The target is a bacterial protein containing a transposase IS200-like domain. The site in question is a largely helical stretch of its surface, where small nonpolar side chains alternate with polar and acidic ones. Every structure described here was computed, and so was every effect on binding; none was measured.

Target sequence: MRYPKTIRRPDKAEYADVERCFHLTIRAHPEVHRFAPAVAEAVWRSVLQQRDLPHVELHAACLMPDHLHLLVSPRERDIIAFVRTWKSWTTRLAREAGHALPLWQPGMWDRTCRDEADFEVTATYIVQNPVVAGLVDDASQWPHTWAFWMESRGSAPASWP

The starting binder, a 76-residue minibinder: MEALSADDLSPAEVREAYKLYFEYAFENGADPDGDQSPEEVAAIIRAIEILLASLPDNLGGFREVLERNLERLRAR

In silico complex, binder last:
Amino acid sequence: MRYPKTIRRPDKAEYADVERCFHLTIRAHPEVHRFAPAVAEAVWRSVLQQRDLPHVELHAACLMPDHLHLLVSPRERDIIAFVRTWKSWTTRLAREAGHALPLWQPGMWDRTCRDEADFEVTATYIVQNPVVAGLVDDASQWPHTWAFWMESRGSAPASWP
Amino acid sequence: MEALSADDLSPAEVREAYKLYFEYAFENGADPDGDQSPEEVAAIIRAIEILLASLPDNLGGFREVLERNLERLRAR
């Protein structure tokens, strides 16, 4: 995904900068095609656990049938270390759920948000991904989508008007 | 100018609005001088109006971007 017409790769130090927010896309291994339901649930639970861990700060996430979107800031882990260890962890969880193949493609796509507006646009893009893809009519119908405003407003998405 | 009410929008209209807006924003960086035909510009304007009617109140930065995009597109 591209926000500006000119894309710039982050410098190594930027991946550790706590002031930055990163939009990450992490794709399933080609042989997965689509995550099996038990695997998707295990992966999604691991994503939401990041809200309670000091590794990164999670701002938004959406697990699509064949890829994952994350919006995160580094904390105790830089983004590279986080992705590497999180992929390894979720691969083990998937195996326990019956998936014997590699779960993820190597690498990731990443982009930094430039300002608060770009951050909010990116978070909304992530949450609405299954709606734009035609999988559901409304984001509340997708079980594997979440953003910071869904928790911080005191209302669960189901009570949102 | 009268604002759209979220109650008047179907799920399909909101879905298409997000799709059109994100294509505009991501594929050409919300470029006010882009290659869109007048019909495409009108569709993007309508998409932005739909998003403004349905956007949560706590996304003030995104609302400002949408309003700025709308102003520029209407001036074309």

In the starting model, the binder's first helix lay along the target's Val121, Thr124, Tyr125, Gln128, Val131 and Val132. Its third helix met Ala117, Glu120, Val121 and Thr124, and the loop leading into that helix rested on the target's Trp149. Each round made one substitution in the best design so far and was judged against that design.

## Round 1: F62Y

The binder's Phe62, in the third helix, lay against the target's Val121 and Thr124, and its backbone formed a hydrogen bond with Glu120. With tyrosine in its place, the design ranked far worse and had no reliable docked structure. Tyrosine adds only a hydroxyl, so the ring may sit where there is neither room nor a partner for a polar tip.

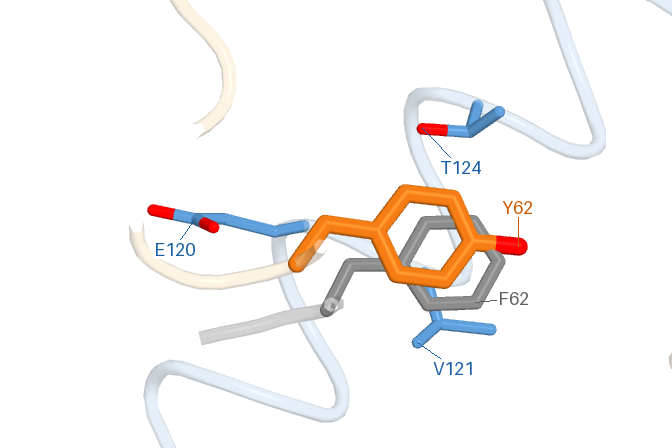
F62Y near the target's Glu120, Val121 and Thr124, with the old side chain in gray, the new one in orange and target residues in blue. Only one of the repeated predictions is pictured each time, with dashes for its possible hydrogen bonds; the discussion ignores those that don't recur across predictions.

## Round 2: F26E

This substitution put a glutamate in place of the binder's Phe26, a first-helix residue touching the target's Tyr3, Val121 and Tyr125. The ranking hardly moved, and the starting design was kept. The binder shifted on the target, and Glu26 made no lasting contact. The ring's packing was apparently dispensable here, perhaps because a charged replacement could turn toward water.

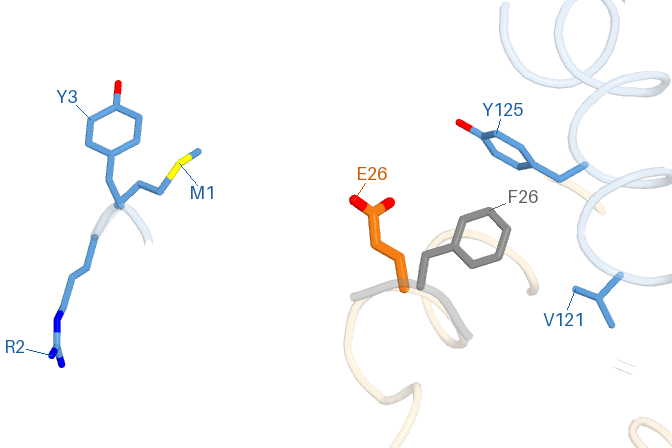
F26E with the target's Tyr3, Val121 and Tyr125.

## Round 3: F22L

One helical turn earlier, the binder's Phe22 nestled against the target's Val121, Thr124 and Tyr125. Leucine here made a much poorer predicted binder, which could not be placed on the target with confidence. Leucine is also hydrophobic, but it probably cannot cover the same surface as a broad, flat ring.

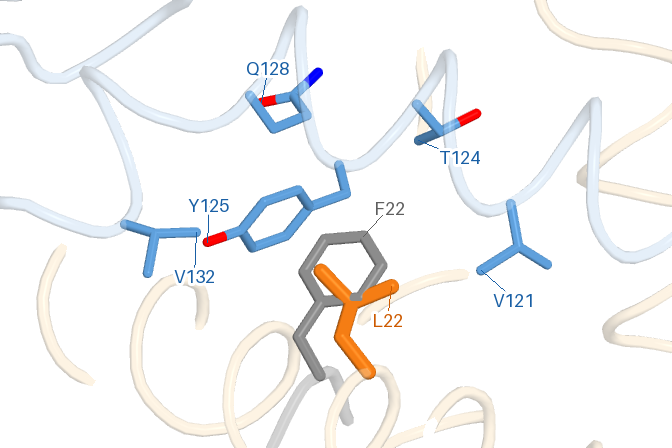
F22L among the target's Val121, Thr124 and Tyr125.

## Round 4: F22Y

Tyrosine was tried at the same position, preserving the ring that met the target's Val121, Thr124 and Tyr125. The variant underperformed in silico, and its binding mode was uncertain. The drop was smaller than with leucine, which suggests that the ring has value but that a hydroxyl on it is hard to accommodate.

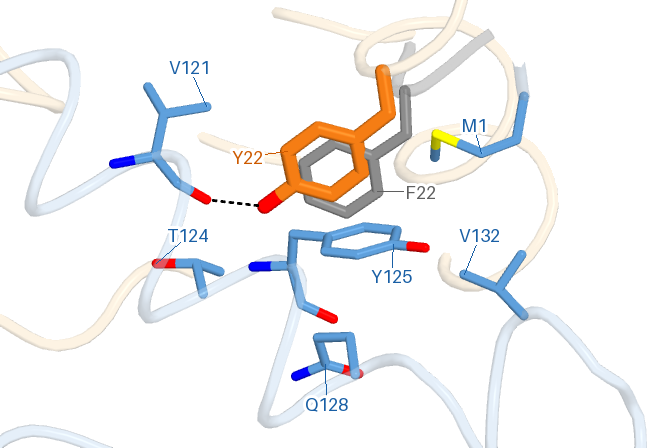
F22Y beside the target's Val121, Thr124, Tyr125 and Gln128.

## Round 5: F22M

Methionine offered a long, flexible substitute for Phe22 against the target's Val121, Thr124 and Tyr125. It was predicted to destabilize the complex severely, and no dependable pose emerged. Methionine can mold itself to many hydrophobic pockets, but this one seems to call for a rigid aromatic face.

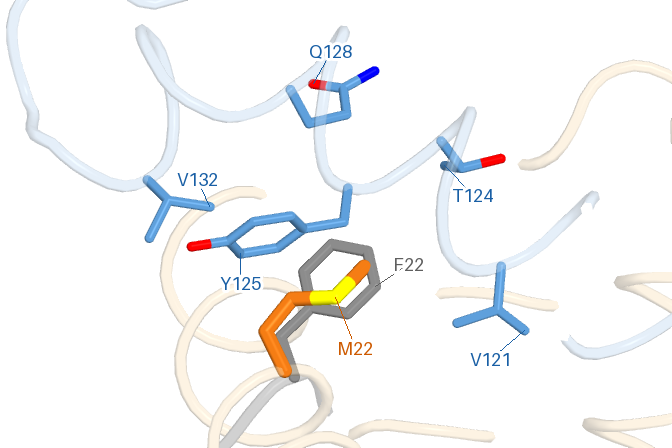
F22M facing the target's Val121, Thr124 and Tyr125.

## Round 6: F22V

Valine put a short, branched side chain where Phe22 had reached the target's Val121, Thr124 and Tyr125. This design ranked far below the start, again without a trustworthy pose. Valine would be expected to leave much of the ring's space empty, and it is also a relatively weak helix former.

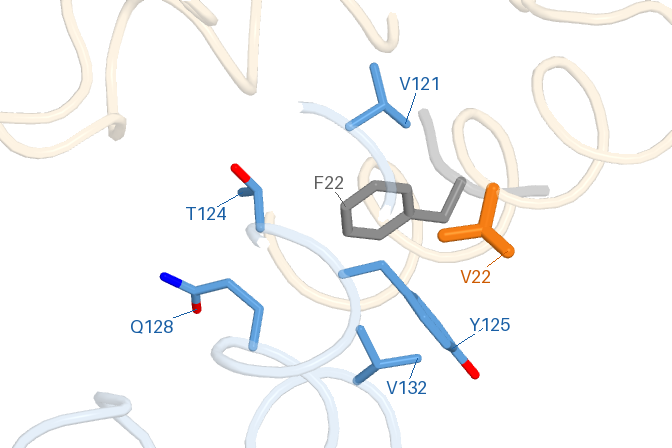
F22V with the target's Val121, Thr124 and Tyr125.

## Round 7: F62P

Proline replaced the binder's Phe62, whose ring touched the target's Val121 and Thr124 and whose backbone bonded to Glu120. The result was a far poorer predicted binder with no well-defined placement. Proline removes both the aromatic ring and the backbone amide hydrogen, and either loss could have contributed.

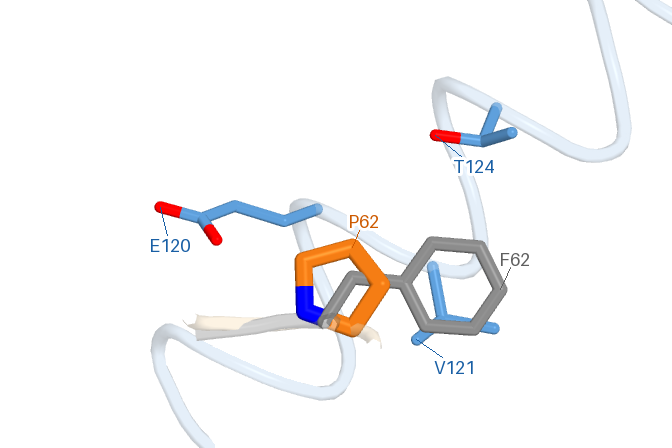
F62P next to the target's Glu120, Val121 and Thr124.

## Round 8: Y18V

The binder's Tyr18, on the same face of the first helix as Phe22, leaned on the target's Thr124 and Gln128. Shortening it to valine was predicted to destabilize the complex and left the docking in doubt. Tyrosine offers both a packing surface and a polar end, a good match for such neighbors, and valine probably fell short of them.

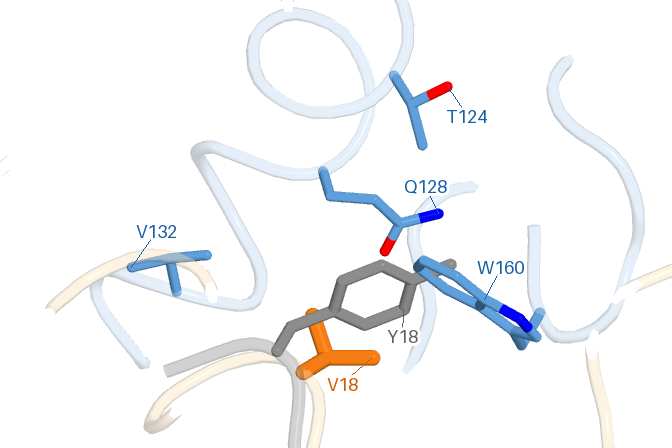
Y18V near the target's Thr124, Gln128 and Val132.

## Round 9: L20I

Leu20, also in the binder's first helix, had no consistent contact with the target. Its isomer isoleucine outperformed it in silico, and L20I was carried forward in the best design so far. Ile20 stayed clear of the target too, although the binder's Phe62 gained contact with the target's Glu120. The contacts do not really explain the gain; a small adjustment in the binder's own packing is one possibility.

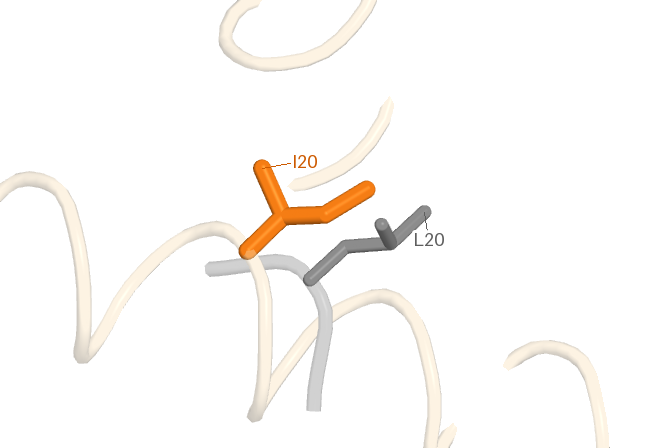
L20I, with no target residue close enough to be drawn.

## Round 10: F26L

In the L20I design, the binder's Phe26 rested on the target's Tyr125. Changing it to leucine gave a design that ranked worse. Leu26 still touched Tyr125, but the binder moved. Its Tyr18 left the target's Thr124, reached Val132 and formed a hydrogen bond with Gln128, while its Leu59 and Gly61 lost their hold on the target's Glu120.

Since glutamate had been tolerated at position 26 in the starting design, losing the ring is an incomplete explanation. The cost may have come from this particular rearrangement.

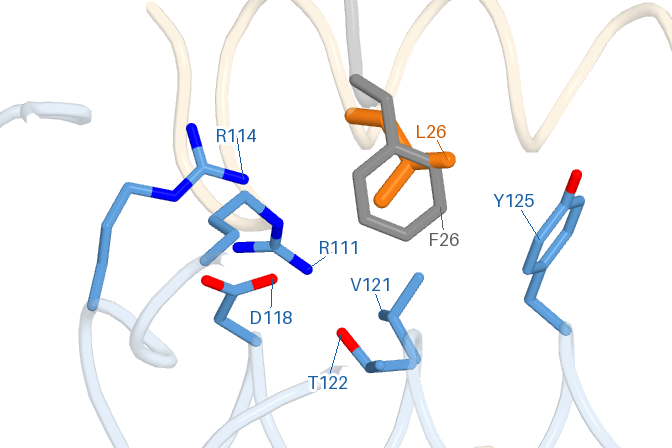
F26L with the target's Arg111, Val121, Thr122 and Tyr125.

## Round 11: G61P

Gly61, at the start of the binder's third helix, made a backbone hydrogen bond to the target's Glu120. Proline in that position was predicted to stabilize the complex greatly, and the design carrying both L20I and G61P became the best so far.

Pro61 lay against Glu120 in place of that bond, and the binder's Phe62 backbone and Leu59 also let go of Glu120. Along the first helix, Tyr18 left the target's Thr124, Tyr18 and Phe22 both reached Val132, and Tyr21 met Val121. Glycine is very flexible, whereas proline is constrained and often suits the first turn of a helix. It may have stiffened this junction and seated the binder better, more than repaying the lost hydrogen bonds.

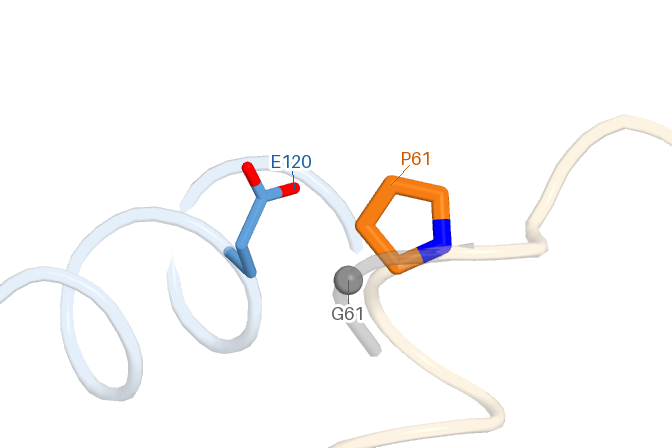
G61P at the target's Glu120, with the old binder laid onto the new pose.

## Round 12: D31N

Asp31 sat in the loop after the binder's first helix and made no regular contact with the target. Its neutral counterpart, asparagine, underperformed badly in silico. Asn31 made no such contact either, so the interface offers no explanation. The negative charge may have supported the loop or contributed a longer-range attraction to the target.

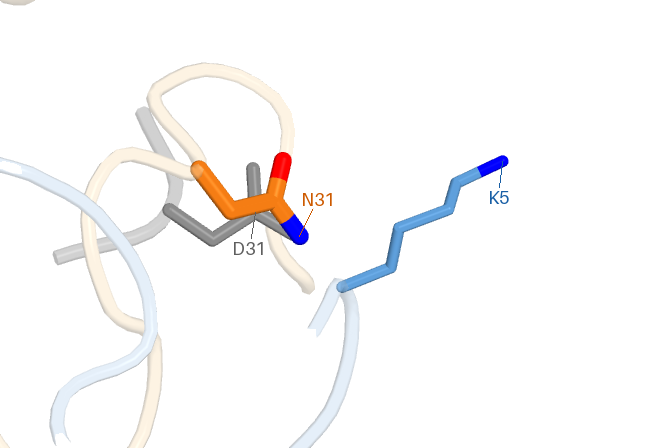
D31N with the target's Lys5.

## Round 13: E64R

Arginine reversed the charge of Glu64, a residue in the binder's third helix that did not engage the target. Predicted binding was essentially unchanged, and the substitution was not kept. Arg64 found no stable partner on the target, as might be expected of a position facing solvent.

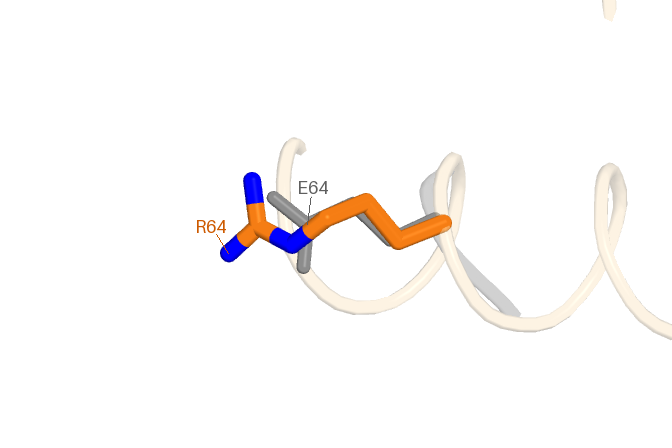
E64R, with no target residue near enough to show.

## Round 14: R68I

A turn farther along that helix, the binder's Arg68 only grazed the target's Ala117. The isoleucine variant ranked about level with the best design so far, which stayed in place. Ile68 made no persistent contact, suggesting that the position lies too far out for a shorter hydrophobic side chain to help.

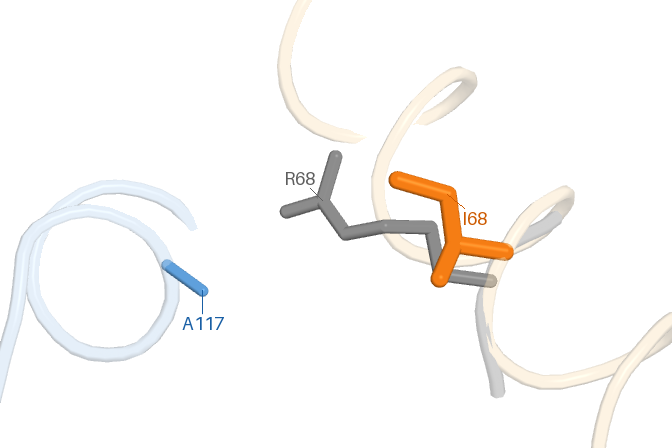
R68I near the target's Ala117.

## Round 15: V65K

The binder's Val65, in the third helix, sat directly against the target's Ala117. Lysine there produced a much poorer predicted binder. Lys65 still touched Ala117, and there were new contacts from the binder's Pro56 to the target's Trp149 and from Leu59 to Glu120 and Phe148. However, the binder's Tyr18 lost the target's Val132. A long, charged side chain may fit badly against a small nonpolar patch, even with the acidic Glu120 nearby.

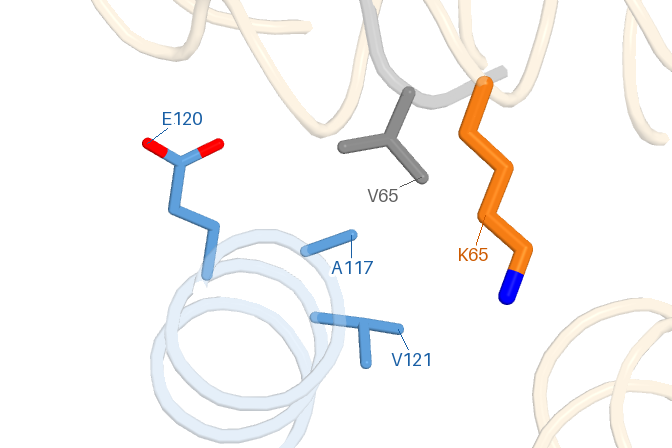
V65K beside the target's Ala117, Glu120 and Val121.

## Round 16: F22L

Leucine was tried again at position 22, now with Ile20 and Pro61 present and with Phe22 touching the target's Val132 as well as Val121, Thr124 and Tyr125. It was predicted to destabilize the complex sharply, and no convincing pose was found. The improvements elsewhere evidently did not make up for the missing ring.

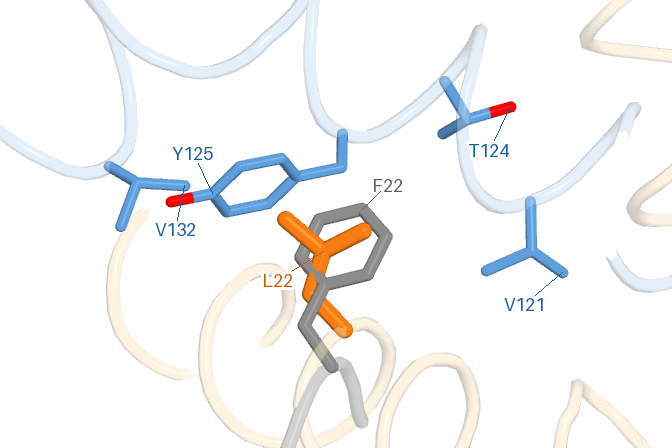
F22L among the target's Val121, Thr124, Tyr125 and Val132.

## Round 17: P11K

Pro11, at the start of the binder's first helix, touched the target's Asp137. Lysine, which could in principle pair with that aspartate, ranked far worse. The complex was too uncertain to show whether any salt bridge formed. As at position 61, proline's value may lie in fixing the backbone where a helix begins.

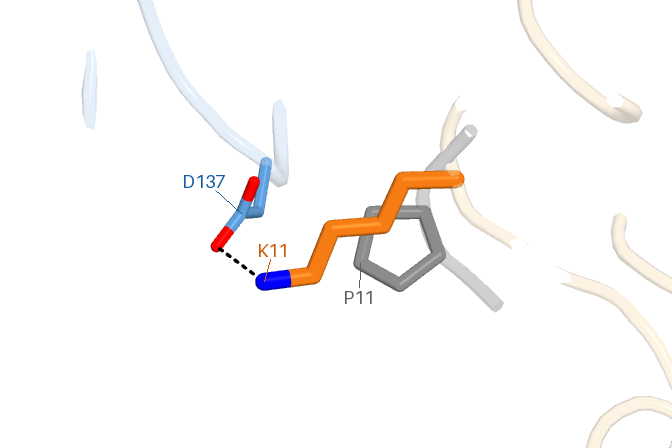
P11K next to the target's Asp137.

## Round 18: F62N

Asparagine put a small polar group where the binder's Phe62 had covered the target's Val121 and Thr124. The variant underperformed by a wide margin in silico. The binder slid, and Asn62 only brushed Glu120 and Thr124. Its Leu59 lost the target's Trp149, Pro61 lost Glu120, and Val65 moved from Ala117 to Glu120, while Ala25 reached Val121. Taken with the tyrosine and proline variants, this suggests that a large, wholly nonpolar ring holds this part of the binder in place.

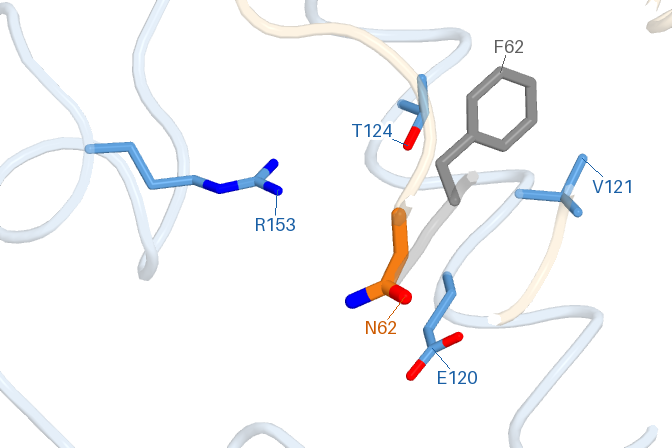
F62N with the target's Glu120, Val121 and Thr124.

## Round 19: F22E

Glutamate replaced the binder's Phe22 in its seat among the target's Val121, Thr124, Tyr125 and Val132. This was a far poorer predicted binder, with no credible docked arrangement. The substitution probably cost the ring's packing and also forced a charge toward largely nonpolar surface, where it would be stripped of water.

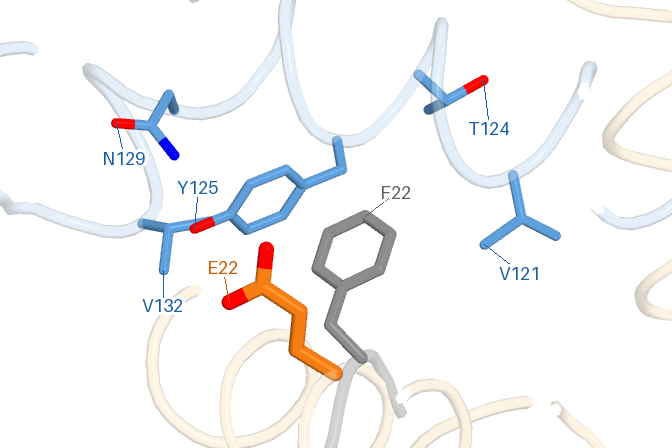
F22E near the target's Val121, Thr124, Tyr125 and Val132, with the variant laid onto the earlier design's pose.

## What the target wants from a binder

The best design overall carried L20I and G61P. It ranked far better than the start, and its interface was predicted with confidence.

Final sequence: MEALSADDLSPAEVREAYKIYFEYAFENGADPDGDQSPEEVAAIIRAIEILLASLPDNLGPFREVLERNLERLRAR

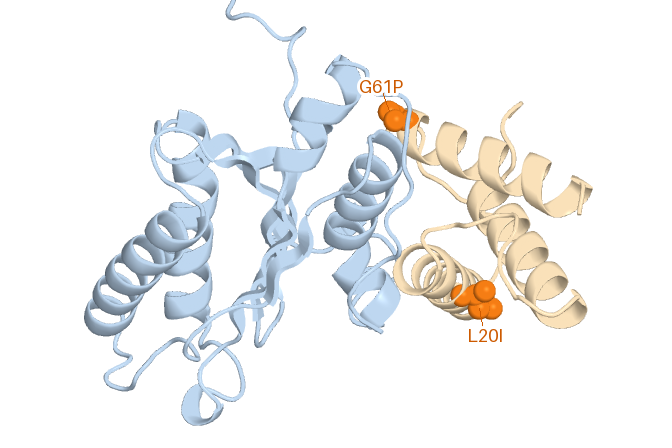
The whole final complex, with the target in pale blue, the binder in pale orange and the side chains that differ from the start as orange spheres.

The predictions favor phenylalanine at binder positions 22 and 62, both lying on the target's Val121 and Thr124, with Phe22 extending to Tyr125 and Val132. Every replacement tried at either position ranked worse, even tyrosine. Around them, the models prefer tyrosine over valine at position 18, against the target's Gln128, Val131 and Val132, and valine over lysine at position 65, against Ala117. Phe26 covered the target's Arg111, Val121, Thr122 and Tyr125 in the final model, but its importance is less certain, since leucine did harm and glutamate changed little.

The predictions also favor proline where the two contacting helices begin, with Pro11 by the target's Asp137 and Pro61 on Glu120. Away from direct contact, they favor Ile20 and Asp31 for reasons that remain unclear, while binder positions 64 and 68 tolerated the changes tried. They argue against shrinking the central rings or making them polar, and against placing lysine at position 11 or 65 simply because the target has an acidic residue nearby.